# Designing a minibinder against a fungal cytochrome b5 heme-binding domain

The target is a cytochrome b5 heme-binding domain-containing protein from Fungi, and the binder is a small helical minibinder.

Target sequence: MVPPTTTKPPPKPSAKRGKVMLAPGHGPLDWANLKKSGQDLRGVDTLLRVTPSMLKEHRTRDDAWSAFNGKVYNVTSYLPYHPGGEKELMRVAGRDGSKLFALTHAWVNLDYMLDACLIGFLVPEP

Starting binder sequence: DVLMTMIQQVYENAMSDKYTLDKILEVLEKMLNPEQLAELFKGLVEYMDEQDPRKFTRRQRRKFRRAKRFFKRELRKAKRALQ

Co-folded model of the target and the binder:
């Protein structure tokens, strides 16, 4: 038997602070578990030397790369787990995201969070 | 707010059957420095203080109390580490 609808609307996340809500099952442990699962989060066989032109080719939700502090990561699988939300991370898809992350997430251990996603290193254009 | 999002997701992890509290702590210690851990645990305890236990099953209430005690202890440990 399904209980009747309550008399008030459910509380919504407060707009006062610009909260981002993730779908259930996308917490830090769920991400850690995915990294350890053996699933291929990188999509490459070897570490690559990645130019900005190569990086720009990977800027869609289904194929997103970003560079942080000289390291290039495939962030596609991380997008649903990013605490700042998919839209914020997609702002740096296909580009160097170091400055944006330094301004907003400077104290988060990025090397740990994206260790299973490392695909190469950012290099200058020839 | 990245902190509040993390608090809510950690709370969800702590109330689930998927992960032990020790495993949650292990991951958080890899993600965050001691100052950030203290901030997270303080916010998490405050968030848990705001939850309504009348919605919980008996099992969920037990898990909630165990988790809250665990995070209060870890908050105390994190504060000592900053002194």
């Amino acid at each position: 038997m399904v209980p009747p609808t309550t008399t008030k609307p459910p509380p919504k996340p407060s707009a006062k602070r610009g909260k981002v809500m993730l779908a259930p099952g996308h917490g830090p442990l769920d991400w850690a578990n995915l990294k350890k699962s053996g699933q291929d989060l990188r999509g490459v066989d070897t570490l690559l030397r990645v130019t900005p032109s190569m990086l720009k080719e990977h800027r869609t939700r289904d194929d997103a790369w970003s560079a942080f502090n000289g390291k290039v990561y495939n962030v596609t699988s991380y997008l649903p787990y990013h605490p700042g939300g998919e839209k914020e991370l997609m702002r740096v898809a296909g580009r160097d995201g170091s400055k944006l992350f330094a301004l907003t997430h400077a104290w988060v251990n990025l090397d740990y969070m994206l260790d299973a996603c490392l695909i190469g290193f950012l290099v200058p254009e020839p | 707010d990245v902190l509040m999002t993390m608090i809510q997701q950690v709370y969800e992890n702590a109330m689930s059957d998927k992960y032990t509290l020790d495993k949650i702590l292990e991951v958080l210690e890899k993600m965050l420095n001691p100052e950030q851990l203290a901030e997270l645990f303080k916010g998490l305890v405050e968030y848990m203080d705001e939850q309504d236990p009348r919605k919980f099953t008996r099992r969920q209430r037990r898990k909630f109390r165990r988790a809250k005690r665990f995070f209060k202890r870890e908050l105390r440990k994190a504060k000592r580490a900053l002194q």

Everything below, from the structures to the binding outcomes, was calculated by models; none of it was measured in a lab.

## Helix 1 beside the target's 27–30 stretch

The first round makes one edit, N13->E, in the binder's helix 1. If I had to sum up N13->E in a word, it'd be better, as a prediction. In the starting design, the side chain of N13 hydrogen-bonds to the backbone of the target's L29 and to the target's D30. E13 keeps the L29 bond and also packs against the target's G27, P28 and L29. It does this despite sitting near D30, which is also negative. The likely reason is length: glutamate reaches more of the surface and still has a polar end. E13 joins the incumbent.

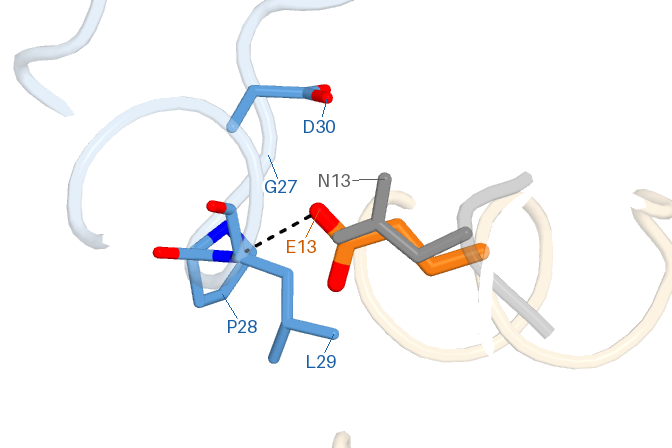
N13->E on the binder, with the target's G27, P28, L29 and D30; the old side chain is gray, the new one orange and the target blue. The close-ups each come from a single predicted structure, whose polar contacts are dashed; a bond that most other predictions lack is treated as absent in the text.

Let's talk about M4->E, one helix turn or so from the binder's start. It is predicted to help binding to the target. The contacts don't say why, since neither M4 nor E4 holds a steady contact with the target in this round's models. What changes is character: an oily side chain becomes a charged one, which is generally more at ease in water. E4 is carried forward.

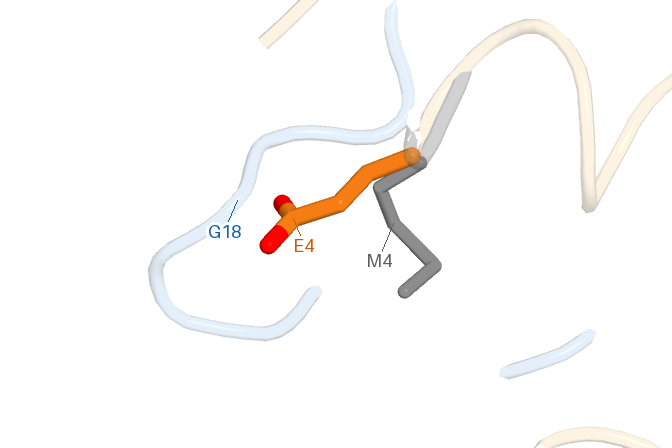
M4->E near the target's G18, with the old binder laid onto the new pose.

The next round makes two edits, E13->V in helix 1 and Q36->T in helix 3. Where they are made together, this binder's predicted affinity slips, and by a lot. V13 still packs on the target's L29 but loses E13's side-chain hydrogen bonds to the backbone of L29 and D30. T36 still packs on the target's W107, without the bond Q36 made to that residue's backbone. Both edits remove hydrogen bonding, which probably hurts, but this round can't divide the blame. The binder also settles in a shifted pose. The incumbent keeps E13 and Q36.

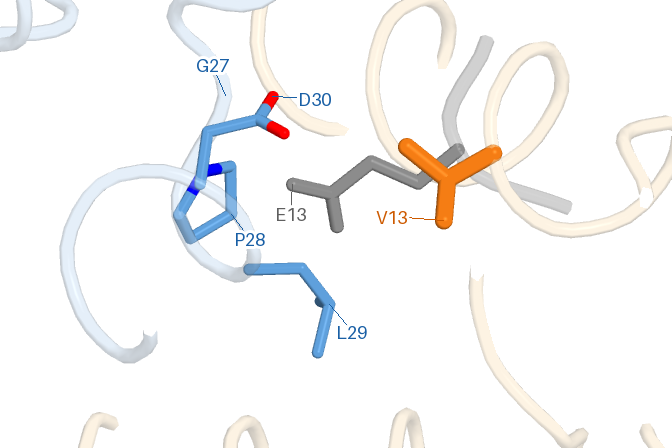
E13->V beside the target's G27, P28, L29 and D30.

## Helix 2 against P28 and Y112

Introduce K30->M in helix 2 and what you get is a steep predicted decline in binding. The contacts don't explain it. M30 still packs on the target's Y112, and its backbone still hydrogen-bonds to the target's N109. The edit even removes a positive charge that sat close to the target's K36, which on its own ought to help. K30 stays in the incumbent.

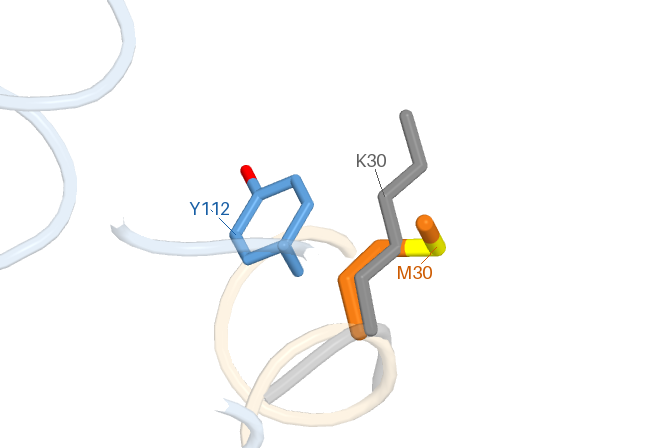
K30->M next to the target's Y112.

Bottom line on V27->Y, also in helix 2: much poorer binding, according to the models. V27 is a compact, oily residue tucked against the target's P28, L29 and A32. The models can't place the tyrosine side chain with any confidence. Tyrosine is far bulkier than valine, so the likeliest reading is that this spot lacks room for it. V27 stays.

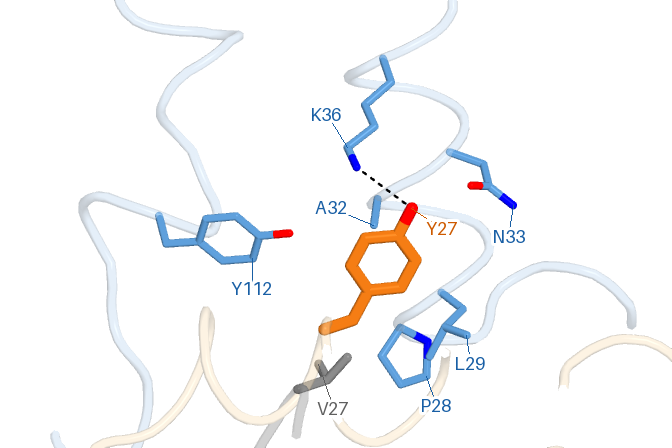
V27->Y among the target's P28, L29, A32, N33, K36 and Y112.

## Back to helix 1, and out to helix 4

This round pairs V10->I in helix 1 with R59->L in helix 4. Model output for the pair: essentially unaltered binding to the target. V10 packs on the target's P28, and so does I10, which is only slightly larger and just as oily. Position 59 touches nothing on the target before or after. Binder residue V27 loses its contact with P28, at no visible cost overall. The incumbent stays as it was.

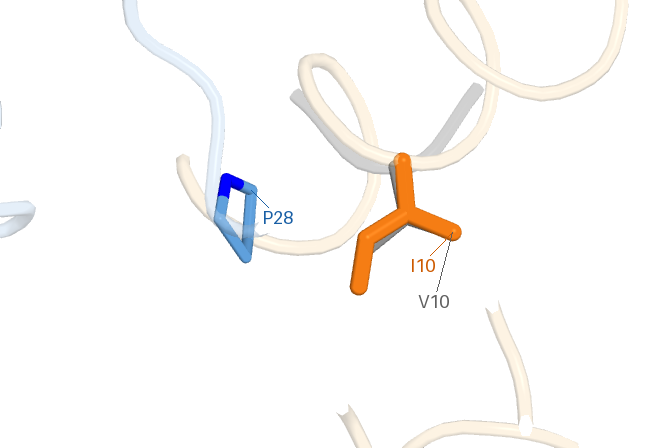
V10->I against the target's P28.

If I had to sum up E13->I in a word, it'd be worse, and the predicted drop is large. I13 packs on the target's L29 but gives up E13's contacts with the target's G27 and P28, along with its hydrogen bonds. This time the edit is alone, so the loss belongs to position 13. Isoleucine has no polar group to satisfy the backbone there, which is probably what costs it. E13 remains.

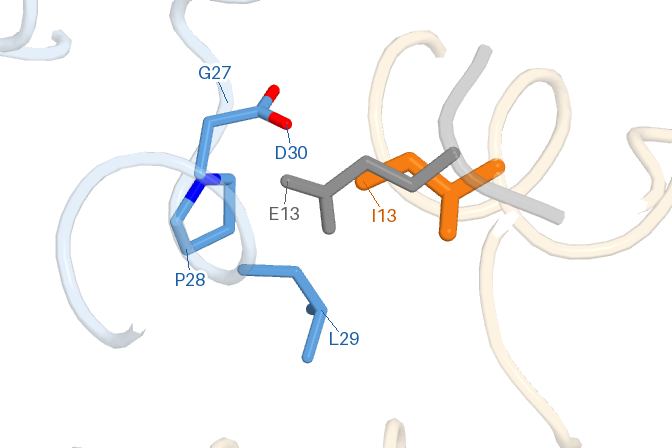
E13->I beside the target's G27, P28, L29 and D30.

Let's talk about K23->E in helix 2, made together with K79->L in helix 4. The pair is predicted to leave binding to the target about where it was. Residue 23 only grazes the target's L29, whether it is lysine or glutamate, and residue 79 touches nothing. With so little contact at either position, a flat result is unsurprising, although the pose does shift. Neither edit is kept.

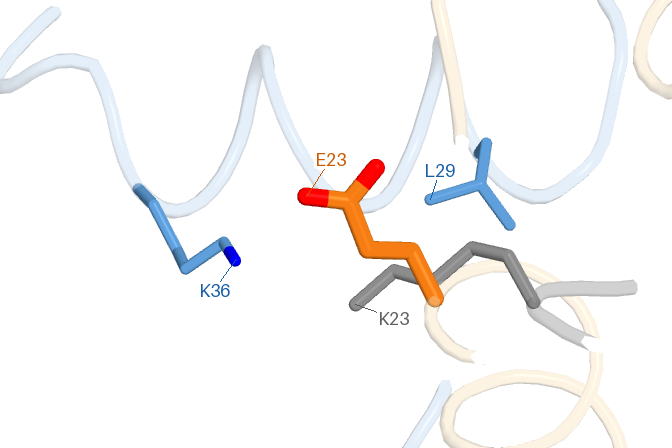
K23->E near the target's L29 and K36.

Where E13->L is made, this binder's affinity is predicted to slip badly. L13 packs on the target's P28 only. The hydrogen bonds to the backbone of the target's L29 and D30 are gone, and binder residue Q9 loses contacts with the target's L22 and G27 as well. Leucine is a good size for the site but can't hydrogen-bond through its side chain, the probable weakness here. The incumbent still has E13.

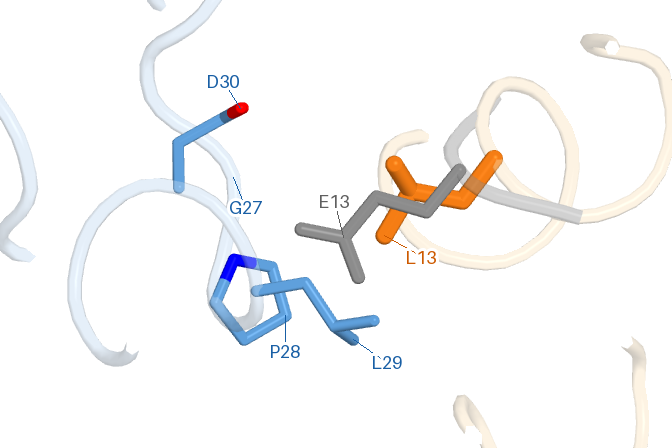
E13->L beside the target's G27, P28, L29 and D30.

Introduce E13->M and what you get is a large predicted decline in binding. Methionine is about as long as glutamate, and M13 does pack on the target's P28 and L29. What it lacks is the polar end, so the hydrogen bonds disappear, which suggests that length alone isn't enough. The pose shifts too, and E13 holds its place.

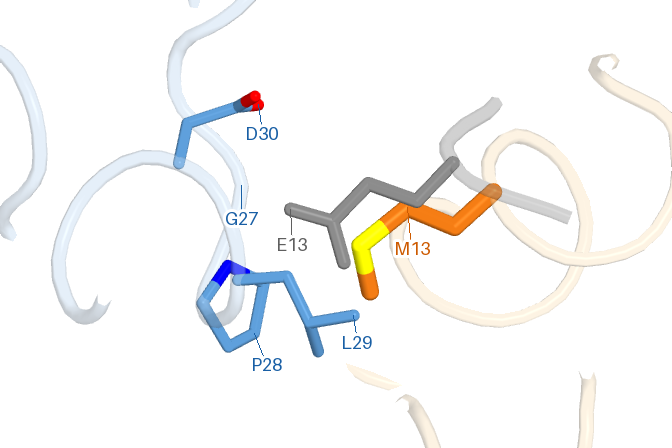
E13->M beside the target's G27, P28, L29 and D30.

## Helix 3's edge and the Y112–M113 side

Bottom line on E39->D in helix 3: binding more or less unaffected, the models say. Residue 39 has no steady contact with the target in either form, and the edit keeps the negative charge while trimming the side chain slightly. There is little here for the target to notice. The incumbent keeps E39.

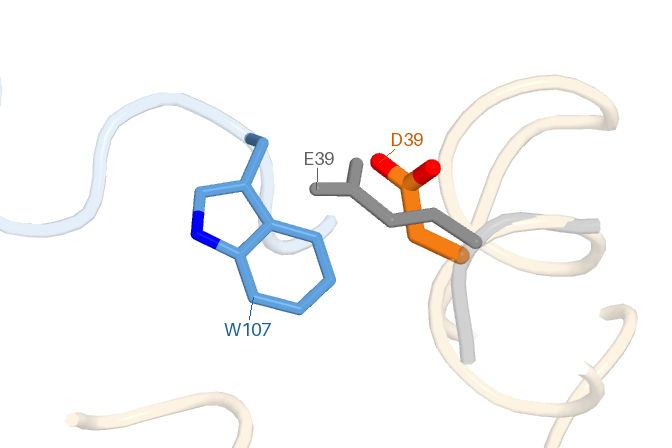
E39->D in helix 3, with the target's W107.

Model output for M31->F in helix 2: badly impaired binding to the target. The contacts at this position look the same on paper. F31 packs on the target's P28, Y112 and M113, as M31 did, and the backbone-to-backbone hydrogen bond with the target's N109 survives. Phenylalanine is stiffer and bulkier than methionine, so a poorer fit is plausible, but the contact list doesn't show one. M31 stays.

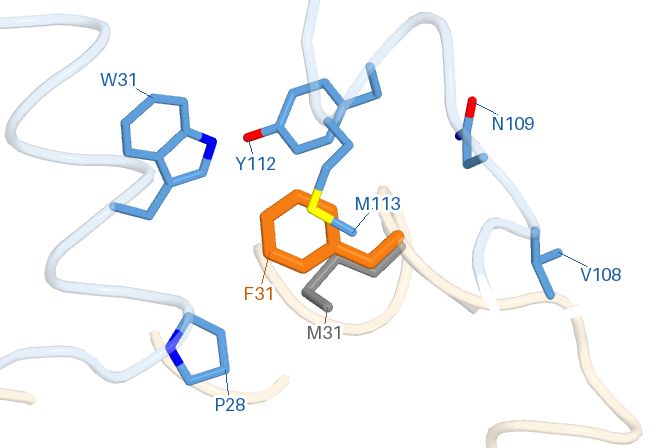
M31->F among the target's P28, W31, V108, N109, Y112 and M113.

If I had to sum up E13->Q in a word, it'd be neutral, at least as predicted. Q13 keeps the side-chain hydrogen bond to the backbone of the target's L29 and still packs on L29 and G27. Where E13 sat near D30 with a matching negative charge, Q13 hydrogen-bonds to D30 instead. Glutamine is about as long as glutamate and also polar, which probably explains why the swap is tolerated. The incumbent keeps E13.

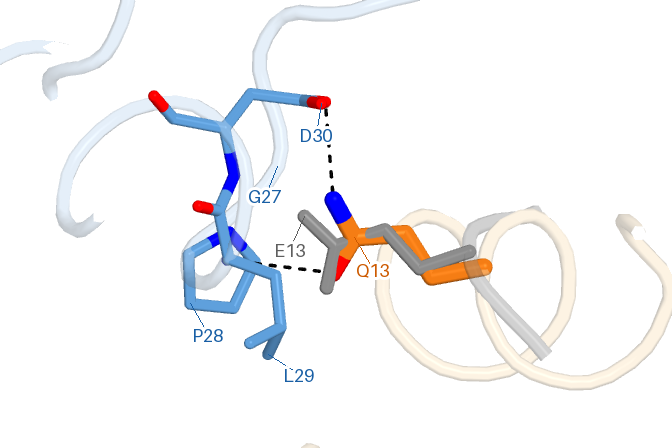
E13->Q beside the target's G27, P28, L29 and D30.

## The start of helix 1, along the target's 17–27 loop

Let's talk about L3->A in helix 1, paired with K55->Y in a loop. Together they are predicted to make no real difference to binding to the target. L3 packs on the target's W107, while the much smaller A3 only brushes it. Residue 55 has no steady contact either way. The lost packing may matter little, or K55->Y may be masking a cost; the pair can't say which. Both edits are dropped.

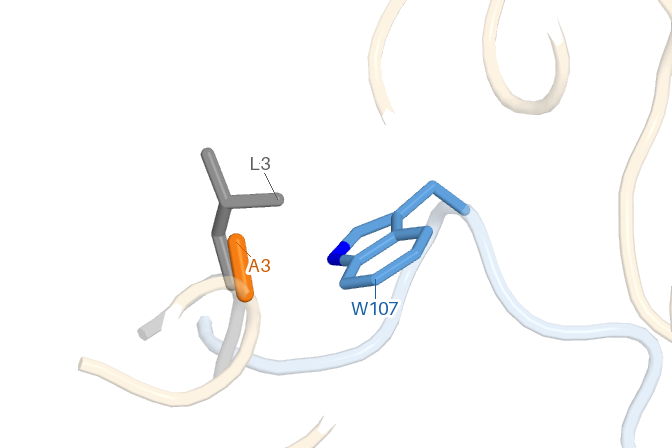
L3->A near the target's W107.

The next round combines Q9->M in helix 1 with K23->E in helix 2. Where both are made, this binder's predicted affinity climbs. Q9's side chain hydrogen-bonds to the backbone of the target's H26 and G27. M9 gives those bonds up but still packs on the target's L22 and G27, and an oily side chain suits that packing. Nearby, binder residue D1 now packs on the target's G18 and pairs backbone to backbone with K19, while E4 packs on the target's R17. The gain can't be assigned to one edit, though K23->E did little in its earlier pairing. Both M9 and E23 enter the incumbent.

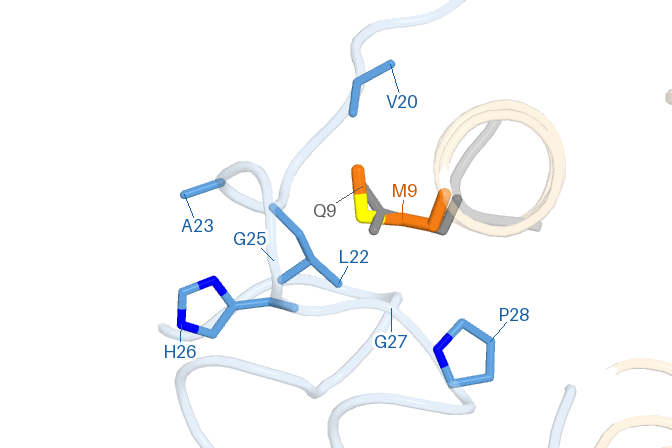
Q9->M among the target's V20, L22, A23, G25, H26, G27 and P28.

## Positions away from the contact surface

Introduce K79->L in helix 4, alone this time, and what you get is a large predicted decline in binding. Residue 79 touches nothing on the target, so its own contacts explain nothing. Some contacts at the other end of the binder do go: D1's backbone pairing with the target's K19, E4's packing on G18, and T5's bond to the backbone of M21. Why a distant edit should cost them is unclear, especially as the same edit looked harmless alongside K23->E in the earlier incumbent. K79 stays.

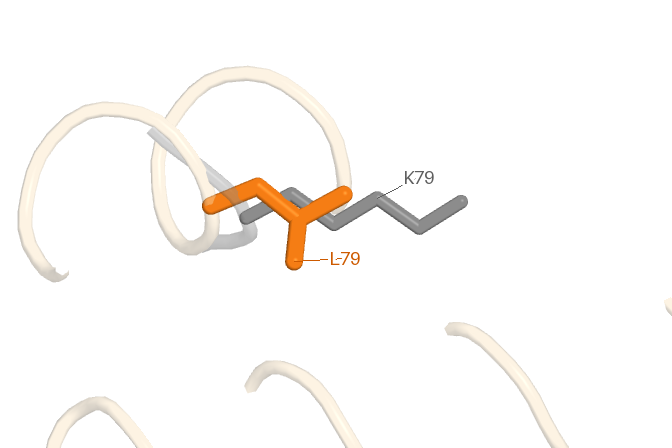
K79->L in helix 4, with no target residue close enough to be drawn.

This round pairs E12->A in helix 1 with P53->V in a loop. Bottom line on the two together: much poorer binding, in the models' estimate. Neither position touches the target before or after. The pose shifts, however, and the contacts that D1 and E4 made with the target's R17, G18 and K19 are lost. The edits can't be separated, and the contacts don't show how either would cause this. The incumbent is unchanged.

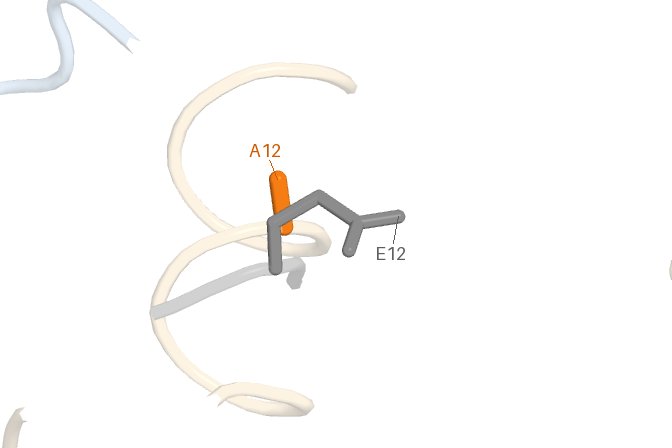
E12->A in helix 1, with no target residue close enough to be drawn.

Model output for L40->W in helix 3: severely impaired binding to the target. L40 just grazes the target's W107, and the larger W40 has no steady contact at all. The pose shifts, and again D1 and E4 lose their hold on the target's R17, G18 and K19. Tryptophan's bulk may be what pushes the binder out of position. L40 stays.

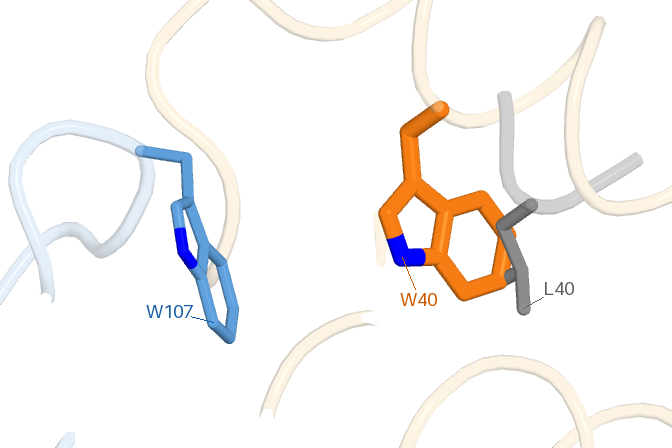
L40->W near the target's W107.

## Position 13 with M9 in place

If I had to sum up E13->M in a word, now that M9 and E23 are present, it'd be worse, again by a wide predicted margin. As before, M13 packs on the target's P28 and L29 but can't replace E13's side-chain hydrogen bonds. The pose shifts, and D1 and E4 lose contacts with the target's loop. The changed surroundings don't rescue methionine here, which fits a need for a polar group. E13 stays.

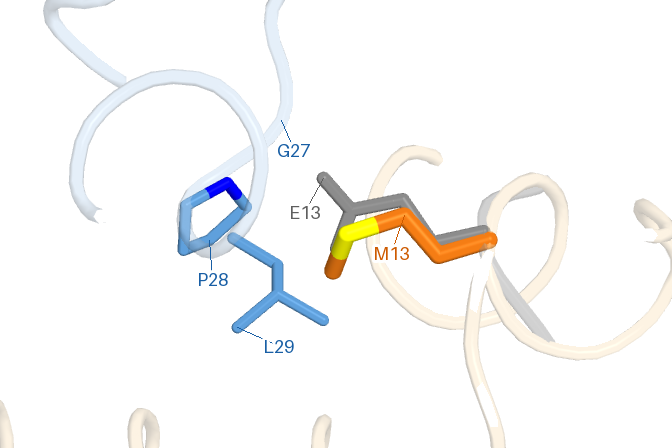
E13->M beside the target's G27, P28 and L29, with the old binder laid onto the new pose.

## The full interface

The overall best is the incumbent carrying M4->E, Q9->M, N13->E and K23->E, predicted to bind far better than the starting design. In its final model, E4 also forms a salt bridge with the target's R17.

Final binder sequence: DVLETMIQMVYEEAMSDKYTLDEILEVLEKMLNPEQLAELFKGLVEYMDEQDPRKFTRRQRRKFRRAKRFFKRELRKAKRALQ

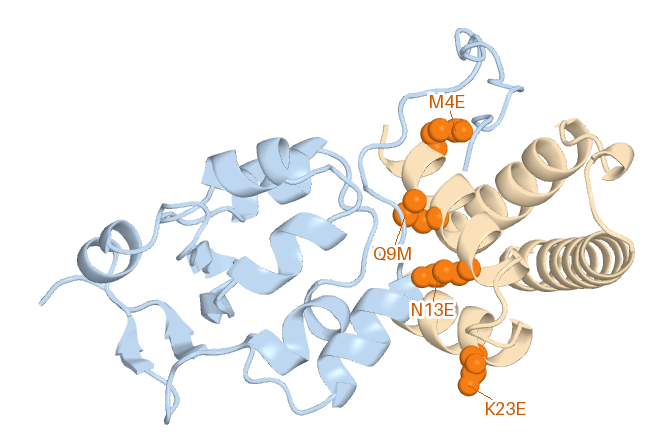
The whole final complex, with the target in pale blue, the binder in pale orange and the changed side chains as orange spheres.

## What this target wants from a binder

The predictions are clearest at binder position 13, which faces the target's G27 to D30. They favor a side chain that is both long and polar: glutamate and glutamine come out about equal, and asparagine, which is shorter, trails glutamate. Leucine, isoleucine and methionine each fall far behind on their own, and valine does so in a pair. Oily residues are the thing to avoid here.

Along helix 2, the predictions favor keeping V27 compact against the target's P28, L29 and A32, and keeping M31 rather than phenylalanine beside P28, Y112 and M113. K30 also looks worth keeping over methionine, though the contacts don't say why. Position 10 seems to accept either valine or isoleucine against P28.

Near the target's R17 to G27 loop, an acidic residue at position 4 and an oily one at position 9 are favored, with the caveat that M9 was only tested alongside K23->E. Acid at position 4 makes sense next to a positively charged R17.

Finally, a residue that touches nothing isn't automatically free to change. E39->D looks harmless, but K79->L on its own, and E12->A with P53->V, are predicted to be costly. L40->W, at the very edge of the contact surface, is too. The predictions favor leaving those positions alone unless an edit there is tested by itself.